Editing a nanobody against a Eubacteriales acylphosphatase

A tryptophan on a beta strand is the landmark of this site on a Eubacteriales acylphosphatase, and the starting nanobody lays its CDR3 alongside it. All structures and binding effects below are computed predictions, not measurements.

Target: MEVIREHLVFTGRVQGVGFRYRASHLAGHYGVTGWIRNNYDGSVEAEMQGREEILDQIIQSLKQDSYIRIDWVTRDRMEPKPEERRFSVRY

Starting nanobody: QVQLVESGGGSAQPGGSLRLSCAVSGSTLRVGSLGWFRQAPGKQRELVARIRSSDGSTNYADSVKGRFTISRDNGWNTVYLQSNSLKPEDSAVYYCNVLLLNDSSPVSYKYWGQGTQVTVSS

Numbering is sequential along each chain, without an antibody scheme. Residues numbered 99 and up belong to the binder, and lower numbers to the target.

At the start, binder P106, S108 and K110 make backbone hydrogen bonds with target V73, R75 and R77, like an added strand in a sheet. P106 and S108 lie against target W72, V107 and Y109 against R75, and framework W112 hydrogen bonds to D76. Each step edits the running best, initially this design.

Step 1. Relative to the running best, V107->P with Y109->H is predicted to weaken the association greatly. Both original side chains rest on target R75, and the variant has no reliable pose. Proline may distort the paired strand, though the histidine could contribute too.

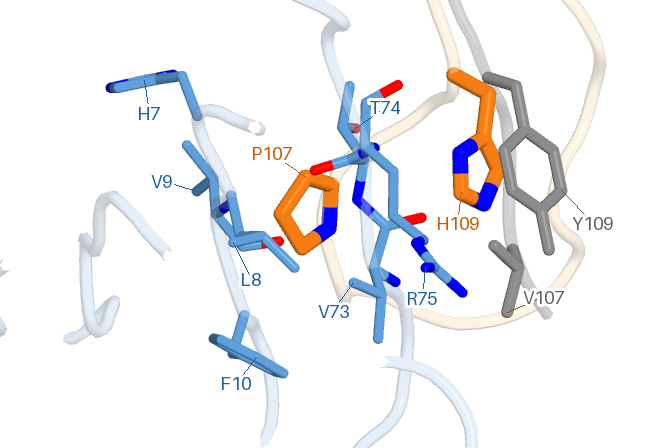
V107->P and Y109->H overlaid on the earlier pose near V73, T74 and R75, with old side chains gray, new ones orange and target residues blue. Each close-up shows one of several predicted models, with close polar atoms joined by dashes; some don't hold up in repeat predictions, and the text doesn't count them.

Step 2. The predicted outcome of S105->T with K110->Y is a large loss of binding. S105 only grazes target K63, whereas K110 lies across T74 and D76. The variant cannot be placed with confidence, but replacing a flexible cation beside an aspartate with a ring is a plausible cost.

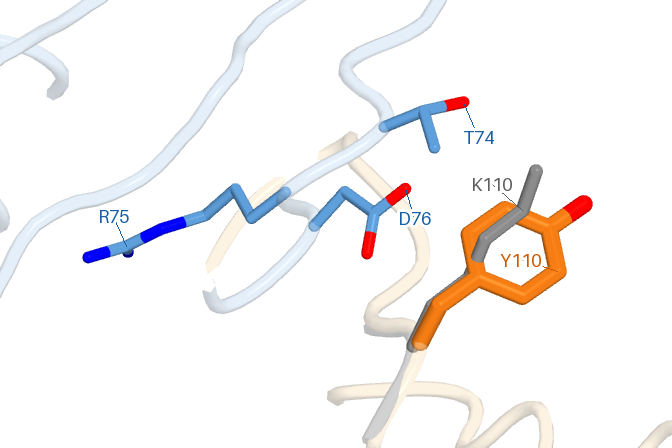
K110->Y overlaid on the earlier pose, beside T74, R75 and D76.

Step 3. The variant with S105->Y and K110->E is expected to bind much more weakly than the running best. No dependable pose emerges. Glutamate would put a negative charge beside target D76, which suggests repulsion, although the bulky tyrosine near K63 may also matter.

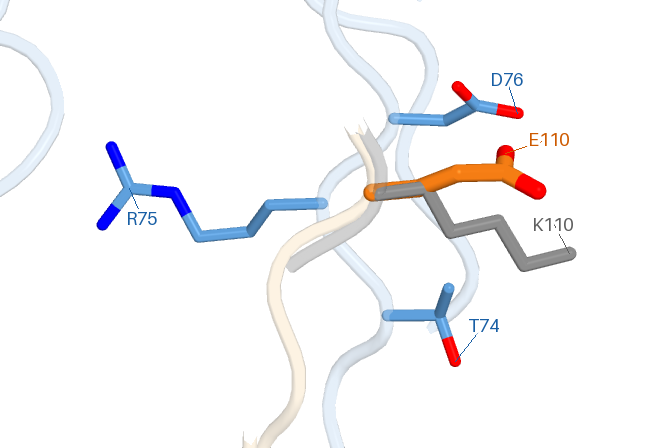
K110->E overlaid on the earlier pose, with T74, R75 and D76.

Step 4. The V107->Y, S108->G mutant is expected to bind far less avidly than the running best. Its placement is uncertain. Glycine removes the hydroxyl that hydrogen bonds to target W72 and makes the strand floppier, while tyrosine may be too big for valine's spot on R75.

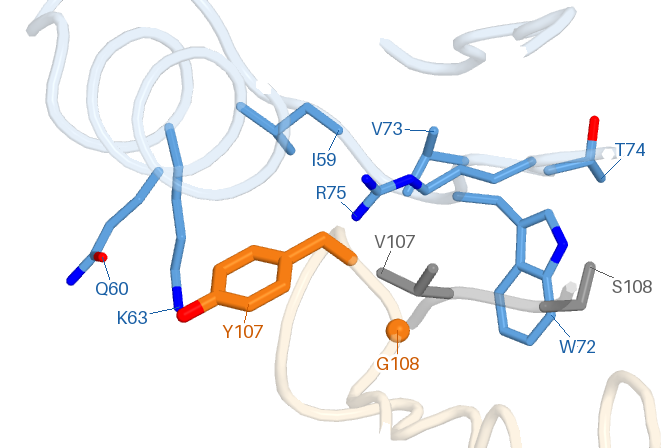
V107->Y and S108->G near K63, W72, V73 and R75.

Step 5. With P106->G and Y109->F, the modelled complex is much looser than with the running best. Glycine gives up proline's rigidity and its contact with target D71 and W72, and phenylalanine drops the hydroxyl from the ring on R75. Without a credible pose, either could be responsible.

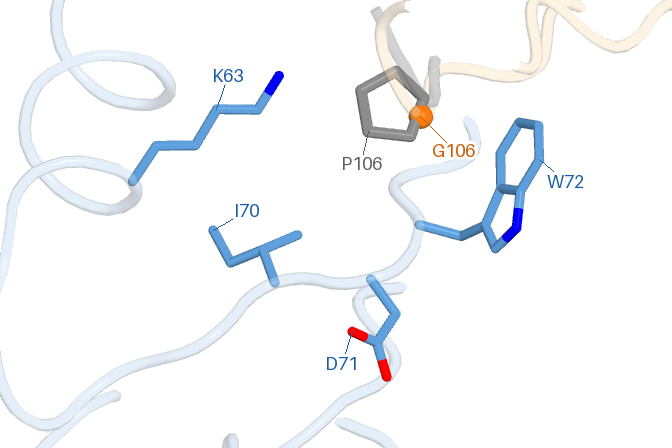
P106->G beside I70, D71 and W72.

Step 6. When you put S105->R and P106->K into the binder, predicted affinity rises. Position 105 goes from brushing target K63 to hydrogen bonding with it through the binder's backbone. K106 keeps the W72 contact and the backbone bond to V73. Replacing proline may let the loop settle better, but neither edit is tested alone. Both enter the running best.

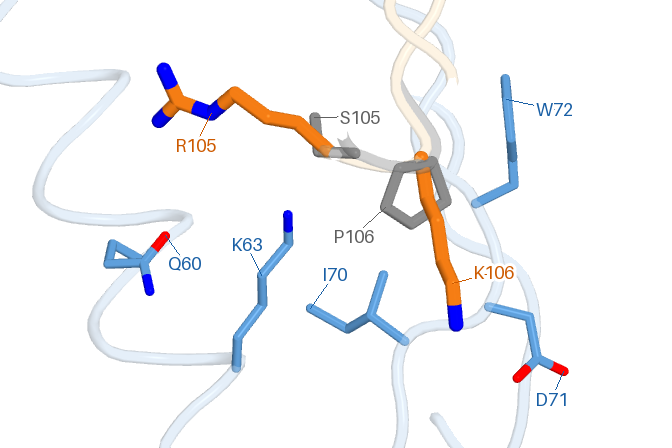
S105->R and P106->K near K63, D71 and W72.

Step 7. Relative to the running best, L99->E with D103->P strengthens the computed association. Contacts don't explain it: CDR3 position 99 has no persistent target contact before or after, and 103 only skims W72 either way. Proline might steady the loop. Both edits carry forward, and in this running best K106 also meets D71, V107 also meets V73, and Y111 only grazes E52 and R77.

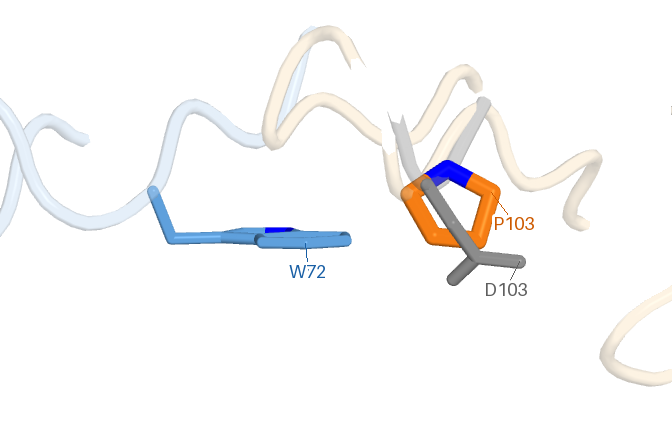
D103->P next to W72.

Step 8. The expected outcome of V107->L with K110->Y is a large loss of binding. No trustworthy pose is found, as with Y110 in step 2. That makes the tyrosine beside target T74 and D76 suspect, though leucine may also fit poorly against V73 and R75.

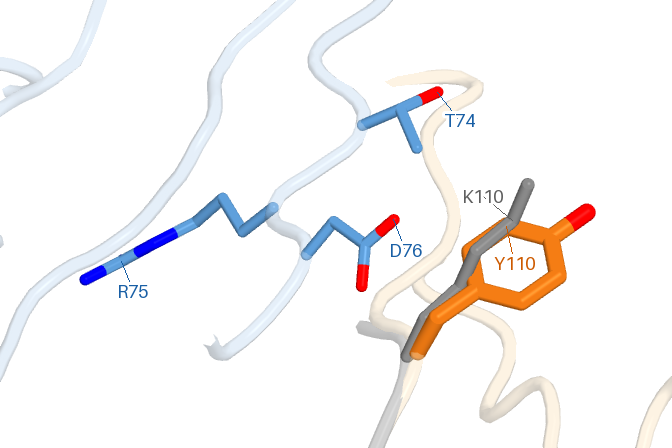
K110->Y overlaid on the earlier pose, alongside T74, R75 and D76.

Step 9. The variant with Y109->L and Y111->W is predicted to show much weaker binding than the running best. L109 still leans on target R75, while W111 just brushes R77 and loses the faint E52 contact. These small shifts hardly explain the drop, but leucine lacks the aromatic face that suits an arginine.

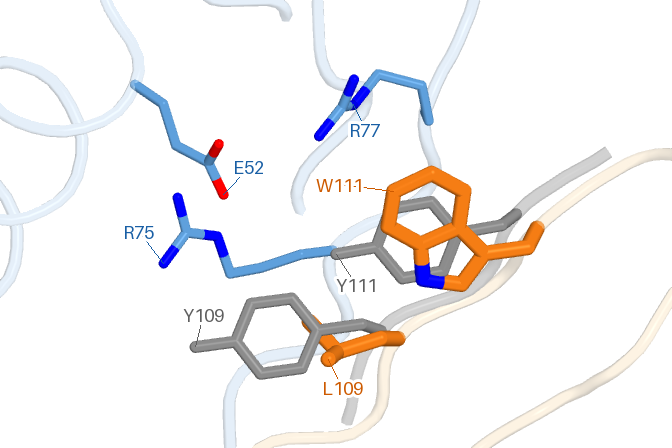
Y109->L and Y111->W with E52, R75 and R77.

Step 10. The P103->I, Y109->D mutant should, by prediction, bind far less avidly than the running best. I103 skims target W72 as proline does. D109 gives up the R75 contact and sits near the like-charged target E6. Binder V107 also loses V73, and K110 its backbone bond to R77, so repulsion may be unseating the strand.

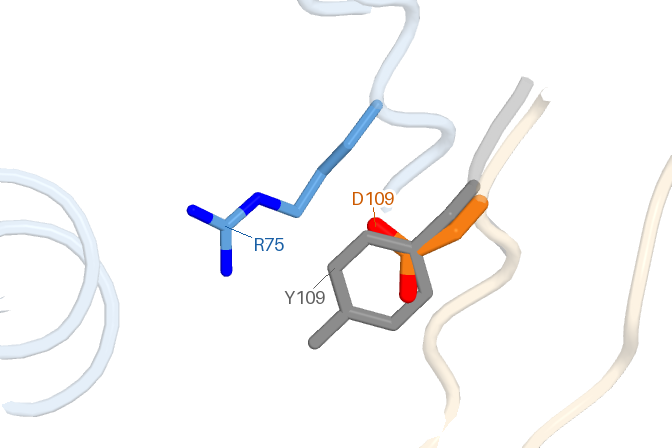
Y109->D beside R75.

Step 11. The modelled complex bearing V107->T and Y111->L is likely no different in strength from the running best. Threonine, branched and sized like valine, keeps the contacts with target V73 and R75, suggesting that shape matters here. L111 settles against R77 without evident benefit. Neither edit is kept.

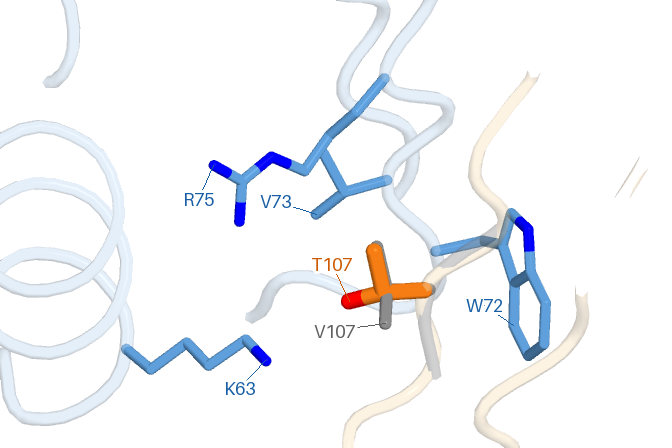
V107->T among K63, W72, V73 and R75.

Step 12. When you put S108->W and Y111->E into the binder, predicted affinity falls sharply. Contacts actually grow: W108 reaches target T74, E111 forms a salt bridge with R77, and binder L101 meets W72. The backbone pairing at 108 survives, but the serine's hydrogen bond to W72 goes, and that may outweigh the additions.

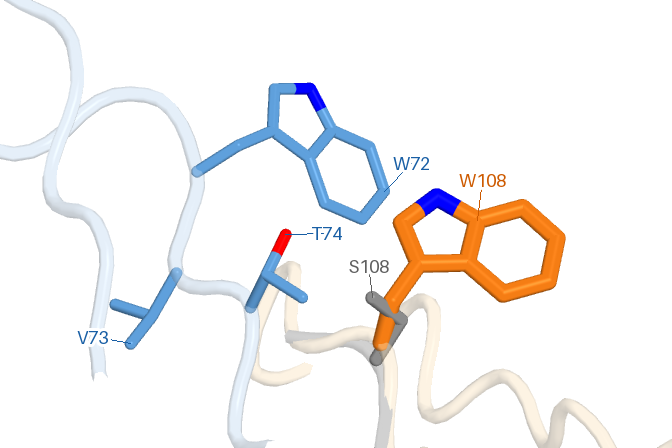
S108->W against W72, V73 and T74.

Step 13. Relative to the running best, Y109->H with K110->Q weakens the predicted association. H109 stays on target R75, with a smaller ring. Q110 keeps the backbone bonds and the D76 contact but loses T74 and the positive charge, so an intact backbone pairing seems insufficient.

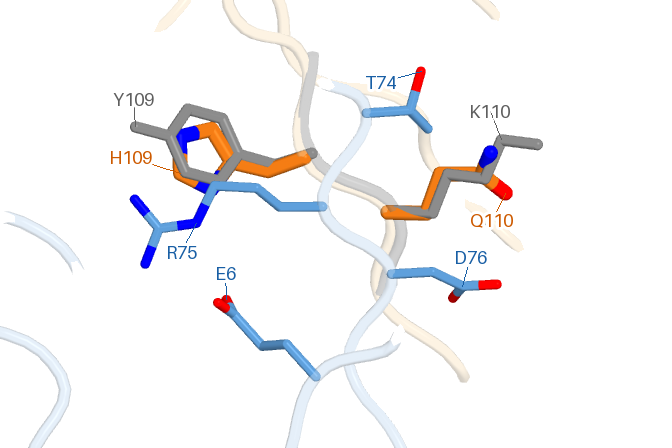
Y109->H and K110->Q with E6, T74, R75 and D76.

Step 14. The computed outcome of K106->F with V107->Y is a large loss of binding. The originals cover target D71, W72, V73 and R75, and the variant has no convincing pose. Y107 also appears in step 4, which points toward crowding there without clearing F106.

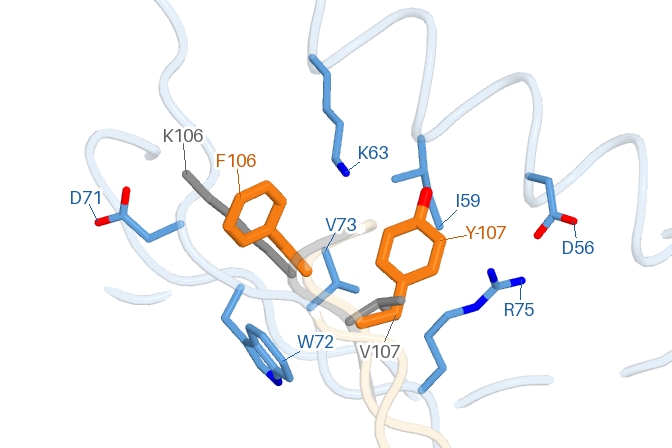
K106->F and V107->Y near D71, W72, V73 and R75.

Step 15. The variant with R105->L and S108->I is predicted to bind more weakly than the running best. L105 retains the backbone bond to target K63. I108 keeps its strand pairing and adds T74, but cannot hydrogen bond to W72 through its side chain, echoing step 12.

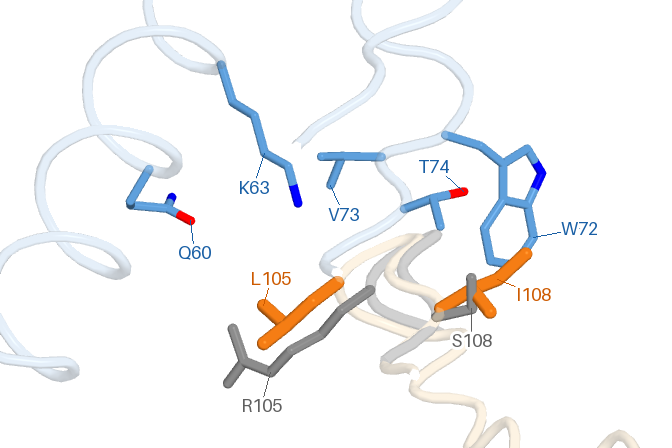
R105->L and S108->I with K63, W72 and T74.

Step 16. The P103->R, S108->L mutant is predicted to bind much less avidly than the running best. The pose is too uncertain to read. Leucine again removes the hydroxyl facing target W72, and arginine gives up whatever stiffness proline lends the loop.

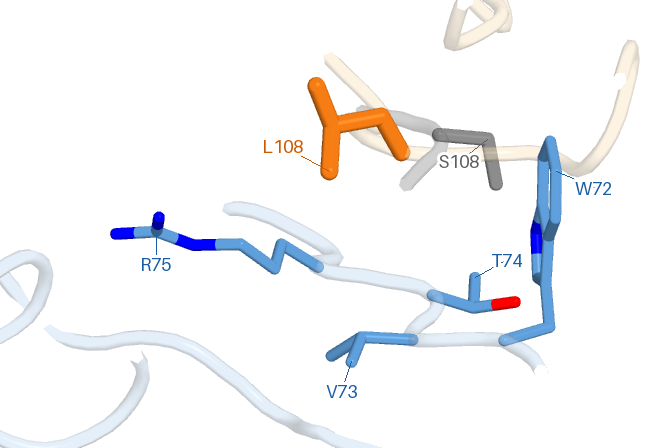
S108->L overlaid on the earlier pose, near W72, V73 and T74.

Step 17. With R105->K and Y109->D, the modelled complex is likely far looser than with the running best. There is no firm pose to inspect. Lysine near target K63 is a conservative swap, so I suspect the aspartate, which leaves R75 and approaches E6 in step 10.

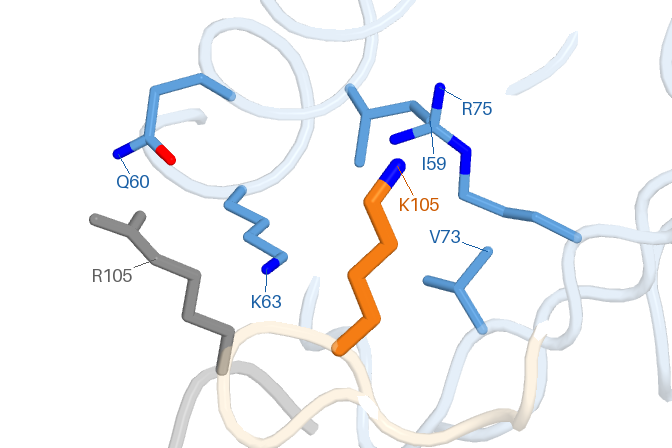
R105->K overlaid on the earlier pose, near Q60, K63 and V73.

Step 18. When you put R105->M and K106->W into the binder, predicted affinity holds. The backbone bonds to target K63 and V73 persist, and W106 lies on W72 while letting go of D71. Positive charge therefore seems dispensable at these positions. The running best is unchanged.

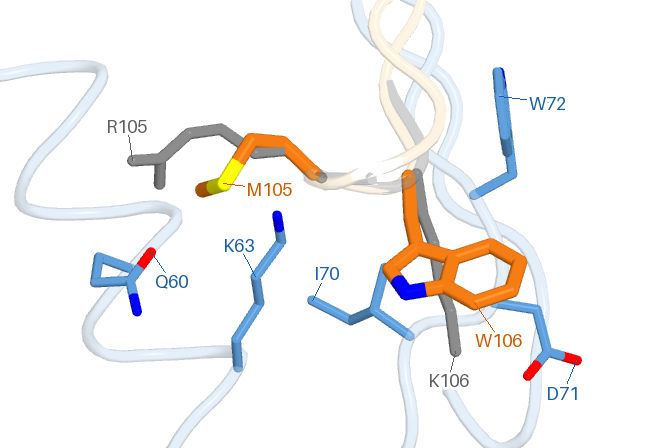
R105->M and K106->W around K63, D71 and W72.

Step 19. Relative to the running best, K110->T with Y111->F is expected to weaken the association. F111 rests against target R77. T110 preserves the backbone bonds but no longer reaches T74 or D76, so lysine's length and charge are probably missed.

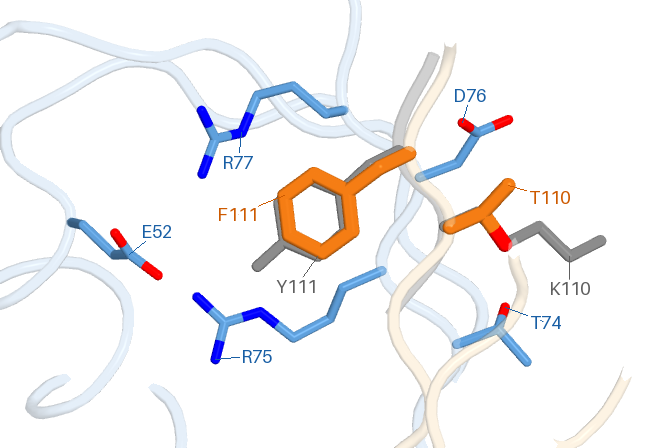
K110->T and Y111->F with T74, D76 and R77.

The overall best is the step 7 design, carrying L99->E, D103->P, S105->R and P106->K. It has a confidently modelled interface and is predicted to bind far better than the start.

Final nanobody: QVQLVESGGGSAQPGGSLRLSCAVSGSTLRVGSLGWFRQAPGKQRELVARIRSSDGSTNYADSVKGRFTISRDNGWNTVYLQSNSLKPEDSAVYYCNVELLNPSRKVSYKYWGQGTQVTVSS

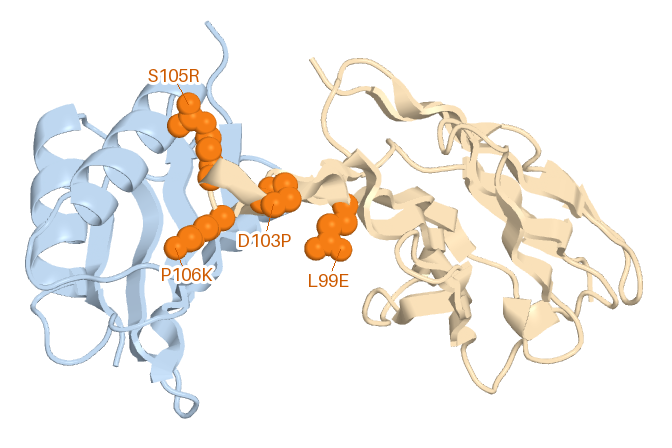
The whole final complex, with the target pale blue, the binder pale orange and side chains that differ from the start as orange spheres.

So what does this target want? The predictions favor a CDR3 whose backbone pairs with target V73, R75 and R77 through positions 106, 108 and 110, flanked by the backbone of 105 on K63 and framework W112 on D76 and R77. Since edits come in pairs, the side-chain preferences are inferences.

The favored core is a small, branched valine or threonine at 107, serine at 108 to hydrogen bond with W72, tyrosine at 109 against R75, and lysine at 110 across T74 and D76. Every variant replacing S108, Y109 or K110 is predicted to bind worse. There is some latitude at 105 and 106, where methionine with tryptophan matches arginine with lysine, and at 111, where leucine is tolerated. E99 and P103 are favored together, for reasons the contacts leave open.

The predictions argue against proline or bulk at 107, glycine at 106 or 108, large hydrophobic groups at 108, and acids at 109 or 110, near target E6 and D76. They also discourage trading the serine's hydrogen bond to W72 for extra contact area.